# Mutating an antibody against PPT2

A tryptophan sits on a helix of human lysosomal thioesterase PPT2, in a site it shares with acidic side chains, prolines and stretches of loop. Here an antibody Fv faces that site while a script chooses mutations, each set tried on the best design so far, the incumbent. Every structure and binding outcome below is computed rather than measured.

Target: SYKPVIVVHGLFDSSYSFRHLLEYINETHPGTVVTVLDLFDGRESLRPLWEQVQGFREAVVPIMAKAPQGVHLICYSQGGLVCRALLSVMDDHNVDSFISLSSPQMGQYGDTDYLKWLFPTSMRSNLYRICYSPWGQEFSICNYWHDPHHDDLYLNASSFLALINGERDHPNATVWRKNFLRVGHLVLIGGPDDGVITPWQSSFFGFYDANETVLEMEEQLVYLRDSFGLKTLLARGAIVRCPMAGISHTAWHSNRTLYETCIEPWLS

Starting design: VH: QVQLVQSGAEVKKPGSSVKVSCKASGGTFSNYAISWVRQAPGQGLEYLGYIIPEYGTANYNEKFKGRVTITADKSTSTAYMELSSLRSEDTAVYYCARGSKYFDWTPYYMDVWGQGTMVTVSS VL: DVVMTQSPLSLPVTLGQPASISCRSSQSLVHSDGNTYLYWFQQRPGQSPRRLIYKVSNRDSGVPDRFSGSGSGTDFTLKISRVEAEDVGVYYCMQGTRWPPTFGQGTKLEIK

Co-folded model of the target and the binder:
């Protein structure tokens, strides 16, 4: 039989968005228990990410307890950051595959319709004024905003991303790294036609330097210092990179070719 | 520098399949996108799809999904495009082109092109 | 799919005179990263396409400086300041911002 699958949605999202993914799993892995967590839906996805991590943690504990052989996580967009934090804070998780579906793992530096809706006069060049304030950090979008031109403000103000990346000192950093390293595989999925995640390479732990040149995962300080375990995971052969063009941000969980190529092989 | 050399011209009957090869030499292959584009006689250019040989990830223009398959062999630095259920409208020159490295992939550069392969579909 | 519309489709030009080719897209080509992925290709008679311009205005290595690209949003232009005999061929614009990449119909440049 197949390990249970837990699905964590993204910003302004709900469990209904994953109906096609559920169909694909049922076709290729019949009998798999799939749970799409129905928490922090719609506007509640704007709550601080640490609050969301706590709520999702409470929801996954009984599922993991019933599956001592392990579980898989499929985590979409903002949900991939929630899941990475879960793996860091849970010393008893039993996750085999952590499948990160077009998630802004190194942050976001792009104008989106959601940002325009929430902050109508903002542009990516000035959003740091809002996001790197205590008030701004109460919104999930700002918890992973990463302005490469204001790195000192990011490092001081980020209440979430700078901490889970080990970019700012934290007493739990060593324990978080140890917990994250318990994952069997880290599957990174994303592509250039996403249209929302900016740079799209954030889904692969790449990000802009100060000149907006994208540096890949192996060039990032957090990788080189192995701050939360990326270098160790890569050395173990536990990181799978699955880039695919031609998929927009809202289509990652409803594209059969993407599922068959990048997700299906990891649902043992 | 890098060159893309394609297989020779083919004449095919309707309903059959054709497989065109594209061999890279003088440069790196596996972590670059290899795209396929066609041009019917006297007509414009039409994008078919791509593959990234390093990861085996391929995707296709929806217009051709179900009929086109793009594959690669990293050991021989060769990409392949196979088009099935051929029709007379598929008569065209088929080109391969090298795109970006996967990590620089945004957008489709197509900076190096093969010489083209004429595929003629006639009864 | 993004529709790319070129004009004119046929462009007879006197040797040494300027030429201008227009390309319009059905949607904005501005990517979320702020770049515009608009390309120009040249196809000389009997040859494979050759890329001339990438990201609206950047000339490829080896492309003469008489070729220039401009535009923004949905409207783009390729200019040749002084047409030479070797410039005969078909010119295509292409967008790479939105899947799938799509080409304009082509503009055939001929010497009068």

Antibody residues are marked VH or VL, and unmarked residues belong to PPT2. Numbering is sequential along each chain, not an antibody scheme.

## VH p.Glu54Ile + VH p.Phe103Tyr + VL p.Arg98Tyr

Q: VH Phe103 lies against Gln201, Val214, Leu215 and Glu216, its backbone hydrogen-bonding to Gln201. VH Glu54 has no lasting contact, and VL Arg98 grazes Asp193. Are these mutations good or bad for binding?

A: Very bad, by prediction. The antibody finds no reliable pose, so contacts cannot identify a culprit. The starting design remains the incumbent.

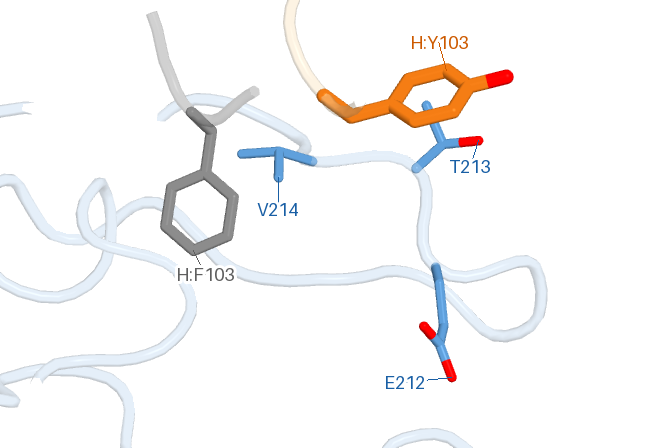
VH p.Phe103Tyr with the old binder laid onto the new pose: old side chain gray, new orange, and target Glu212, Thr213 and Val214 blue. Dashes in these pictures mark polar contacts in a single prediction; the text follows the consensus of the predictions, so the two can differ.

## VH p.Glu54Ile + VH p.Asn59Asp + VL p.Arg98Tyr

Q: Two mutations return, now with a change to VH Asn59, which hydrogen-bonds to the Ala245 backbone. Could you tell me whether affinity improves?

A: No, predicted affinity drops sharply, again without a trustworthy pose. The shared mutations may be responsible, but neither is tested alone.

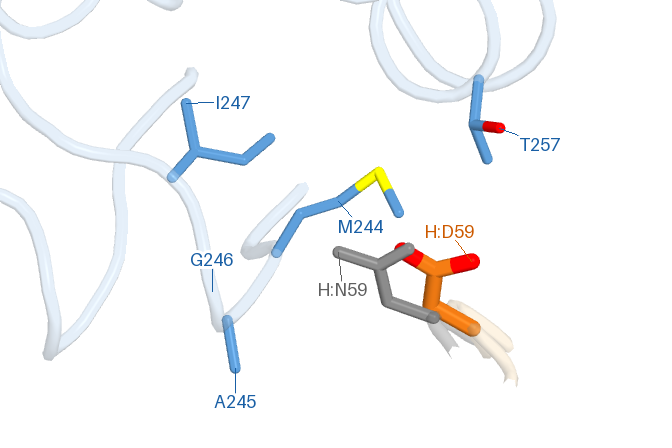
VH p.Asn59Asp with Met244, Ala245 and Gly246.

## VH p.Asn59His + VH p.Tyr102Trp + VH p.Trp105Ser + VL p.Arg98Tyr

Q: VH Tyr102 rests on Pro243, and VH Trp105 on Pro192 and Trp200. VH Asn59 bonds to Ala245, while VL Arg98 grazes Asp193. Does replacing them weaken binding?

A: No, modelled binding strengthens, making this the incumbent. VH Trp102 spans Trp200, Phe204, Arg241 and Pro243, while VH Ser105 only brushes Pro192. VH His59 keeps the backbone bond and adds Met244 and Gly246; VL Tyr98 holds nothing steadily. The larger ring at VH 102 plausibly suits this mostly nonpolar patch, though the four mutations share the result.

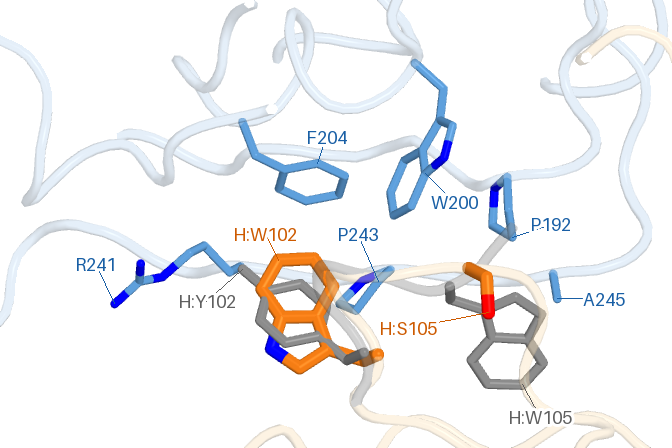
VH p.Tyr102Trp + VH p.Trp105Ser with Pro192, Trp200, Phe204, Arg241 and Pro243.

## VH p.His59Asn + VL p.Pro101Tyr

Q: VH His59 touches Met244, Ala245 and Gly246, while VL Pro101 has no regular partner. Your verdict: tighter, looser or the same?

A: Looser, as computed, so the incumbent stays. VH Asn59 bonds to the Ala245 and Gly246 backbones. VL Tyr101 hydrogen-bonds to Asp193 while VL His31 loses its own bond there, suggesting that one partner displaces another.

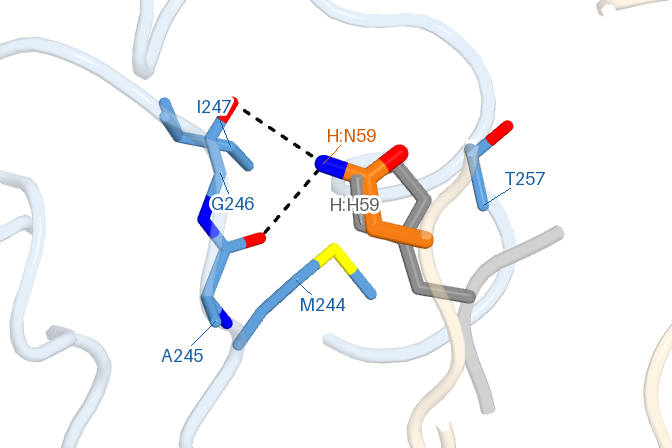
VH p.His59Asn with Met244, Ala245 and Gly246.

## VH p.His59Asn + VH p.Lys101Arg + VL p.Tyr98Arg

Q: The same histidine changes alongside VH Lys101 and VL Tyr98, neither in steady contact. Good or bad for binding?

A: Good, the prediction says, and all three carry forward. VH Arg101 forms a salt bridge with Glu216, VH Asn59 keeps the Ala245 bond, and VL Arg98 skims Asp193. The new charge pair is a likely contributor.

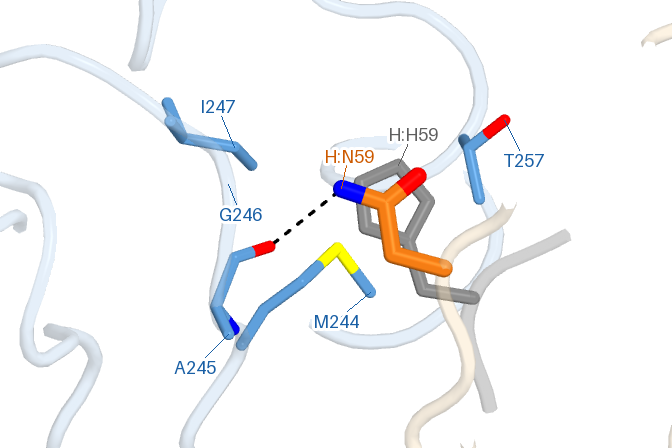
VH p.His59Asn beside the target's Met244 to Ile247.

## VH p.Ser30Arg + VH p.Arg101Lys + VL p.Arg98Tyr

Q: VH Arg101 pairs with Glu216, VL Arg98 skims Asp193, and VH Ser30 has no stable contact. Would you say these mutations improve affinity?

A: No, computed affinity falls, and the incumbent holds. VH Arg30 and VH Lys101 find no steady partner, and VL Tyr98 only skims Asp193. Losing the salt bridge may explain the drop.

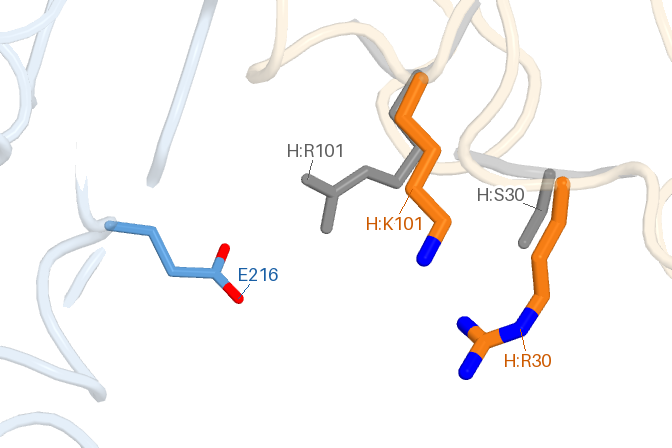
VH p.Arg101Lys + VH p.Ser30Arg with Glu216.

## VH p.Ala33Tyr + VH p.Tyr50Arg + VH p.Arg101Lys + VL p.His31Arg + VL p.Arg98Tyr

Q: VH Tyr50 leans on Ala245 and bonds to its backbone, and VL His31 bonds to the Pro192 backbone. VH Ala33 is unengaged, while the two arginines meet Glu216 and Asp193 as before. Does this set weaken binding?

A: No, it is predicted to strengthen it, and becomes the incumbent. VH Arg50 and VL Arg31 both form salt bridges with Asp193 while still contacting Ala245 and Pro192, respectively. VH Tyr33 brushes Pro192, Trp200 and Ala245; VH Lys101 and VL Tyr98 sit idle. Charge pairing at Asp193 may outweigh the lost Glu216 bridge.

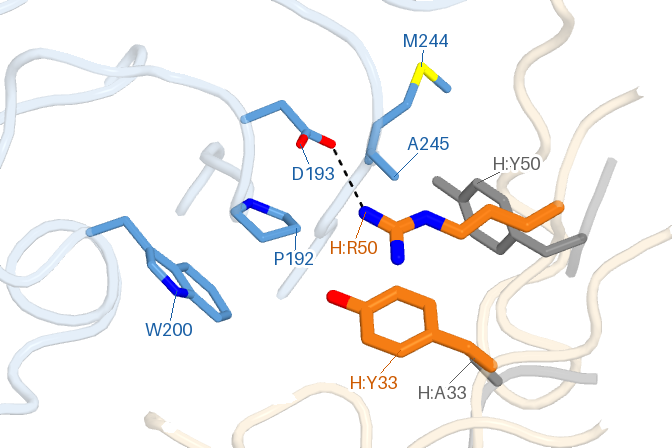
VH p.Tyr50Arg + VH p.Ala33Tyr with Pro192, Asp193, Trp200 and Ala245.

## VH p.Phe103His + VH p.Ser105Asn + VL p.Ser32Gln

Q: VH Phe103 covers Gln201, Val214 and Glu216, and VH Ser105 grazes the first two. VL Ser32 touches Gly110 and bonds to Asp111 and Thr198. Tighter, looser or the same?

A: Far looser in the model, so the set is dropped. VL Gln32 adds Gly195 and a bond to the Ile197 backbone, and VH Asn105 meets Val214. VH His103 bonds to Glu216 and Gln201 but stops packing against Gln201 and Val214. Extra hydrogen bonds perhaps cannot replace the phenyl ring's nonpolar cover.

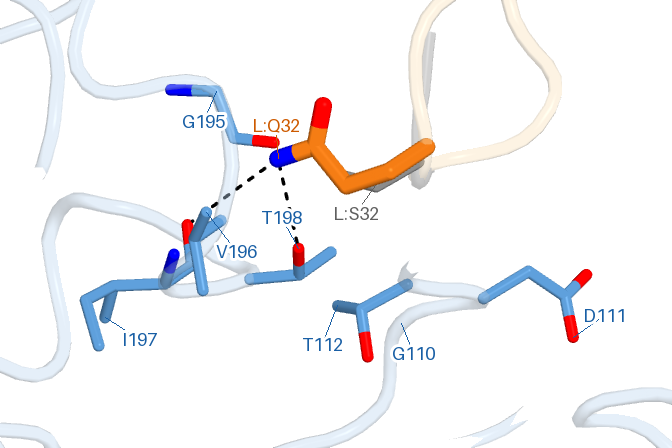
VL p.Ser32Gln with Asp111, Gly195, Ile197 and Thr198.

## VH p.Asn31Thr + VH p.Arg50Ile + VH p.Thr106Glu + VL p.Ser32Tyr + VL p.Asp33Thr

Q: VH Arg50 engages Asp193 and Ala245. VL Ser32 meets Gly110, Asp111 and Thr198, and the VL Asp33 backbone bonds to Arg124. VH Asn31 and VH Thr106 lack steady partners. Good or bad for binding?

A: Good, as modelled, and all five are kept. VL Tyr32 lies along Gly195, Val196 and Thr198 and bonds to the Ile197 backbone. VH Ile50 and VH Tyr33 press on Ala245, and VH Ser105 gains a bond to Trp200. VL Thr33 grazes Thr198, while VH Thr31 and VH Glu106 remain unengaged. Better packing plausibly repays the lost salt bridge.

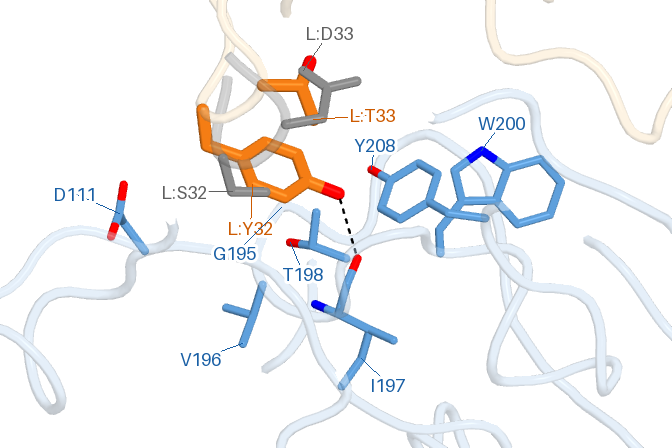
VL p.Ser32Tyr + VL p.Asp33Thr with Gly195, Val196, Ile197 and Thr198.

## VH p.Ile52Leu + VH p.Glu106Thr

Q: VH Ile52 sits against Pro243, and VH Glu106 has no lasting contact. Can you tell me whether this pair improves affinity?

A: No, expected affinity drops, and the incumbent stays. VH Leu52 still meets Pro243, but VH Trp102 loses Trp200 and VH Phe103 loses Leu215. Leucine's different branching may unsettle the surrounding packing.

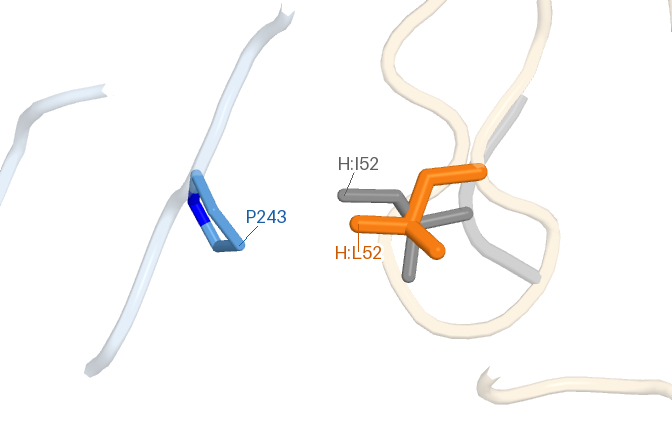
VH p.Ile52Leu with Pro243.

## VH p.Ile50Phe + VH p.Glu106Thr

Q: VH Ile50 presses on Ala245, while VH Glu106 is idle. Does mutating both weaken binding?

A: Yes, the predicted loss is large, and the pair is discarded. No dependable pose emerges, so crowding by the ring is only a guess.

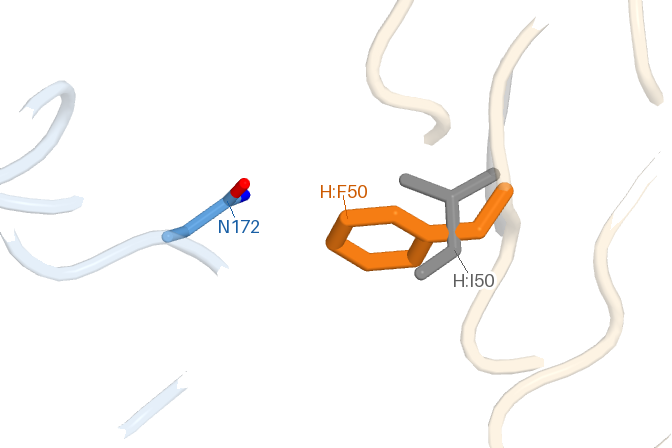
VH p.Ile50Phe with Asn172, the old binder laid onto the new pose.

## VH p.Asn61Ala + VH p.Glu106Thr

Q: Neither framework residue VH Asn61 nor VH Glu106 steadily touches PPT2. Tighter, looser or the same?

A: About the same, by prediction, leaving the incumbent in place. Neither replacement engages the target. This suggests that VH p.Glu106Thr contributes little to the previous two losses.

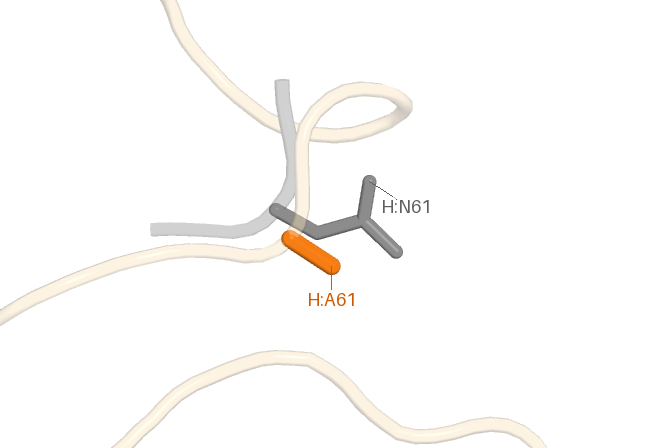
VH p.Asn61Ala, with no target residue close enough to draw.

## VH p.Ala58Pro + VH p.Glu106Thr

Q: VH Ala58 lightly touches Met244 and Thr257, and the idle VH Glu106 changes again. Good or bad for binding?

A: Slightly bad, as computed, so neither is kept. VH Pro58 settles against Thr257, and the contacts offer no clear explanation for the dip.

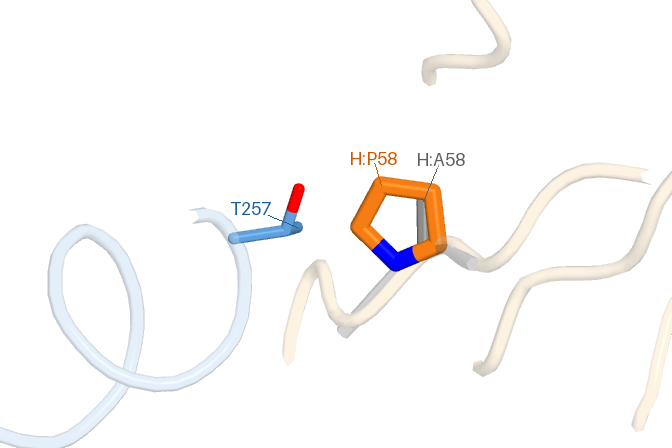
VH p.Ala58Pro with Thr257.

## VH p.Ile50Phe

Q: VH Ile50, against Ala245, now changes alone. Could you tell me whether affinity improves?

A: No, predicted affinity falls steeply, and isoleucine stays. VH Phe50 still touches Ala245, but VH Thr57 loses its packing with Met244 and VH Tyr108 with Asp193. The starting design accommodates tyrosine here, so any crowding probably depends on newer surroundings, perhaps VH Tyr33.

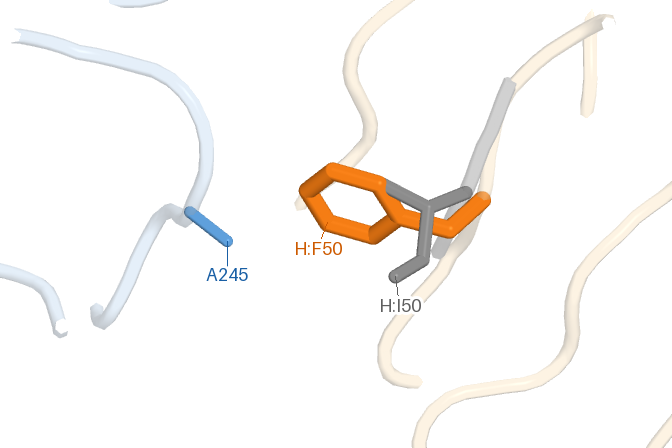
VH p.Ile50Phe with Ala245.

## What PPT2 wants from a binder

The best design comes from the ninth trial and is predicted to bind far better than the start.

Final design: VH: QVQLVQSGAEVKKPGSSVKVSCKASGGTFSTYYISWVRQAPGQGLEYLGIIIPEYGTANYNEKFKGRVTITADKSTSTAYMELSSLRSEDTAVYYCARGSKWFDSEPYYMDVWGQGTMVTVSS VL: DVVMTQSPLSLPVTLGQPASISCRSSQSLVRYTGNTYLYWFQQRPGQSPRRLIYKVSNRDSGVPDRFSGSGSGTDFTLKISRVEAEDVGVYYCMQGTYWPPTFGQGTKLEIK

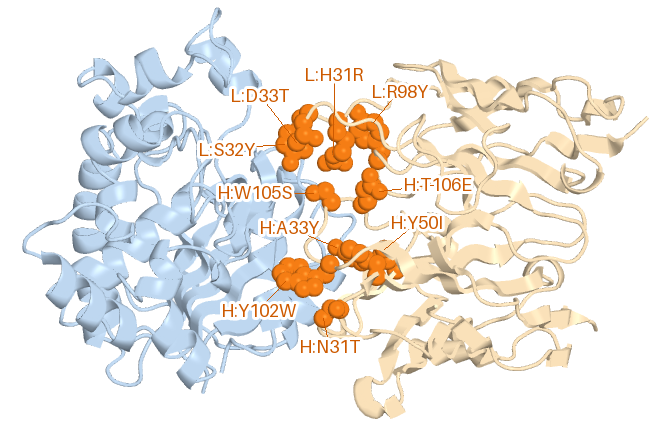
The final complex, with target pale blue, binder pale orange and side chains that differ from the start as orange spheres.

The predictions favor three aromatic contacts: VH Trp102 across Trp200, Phe204, Arg241 and Pro243; VH Phe103 over Gln201 and Val214 to Glu216; and VL Tyr32 along Gly195 to Thr198. Asp193 appears to suit a positive partner, VL Arg31, backed by a hydrogen bond from VH Tyr108. None of these is tested alone.

Along Pro243 to Ala245, the models favor branched nonpolar side chains at VH Ile50 and VH Ile52, with the small polar VH Thr57 and VH Asn59 bonding to the target's backbone.

The clearest thing to avoid in this setting is phenylalanine at VH 50. Leucine at VH 52 and histidine or tyrosine at VH 103 are also suspect, though seen only in combination. Added hydrogen bonds do not guarantee better predicted binding when existing packing is lost.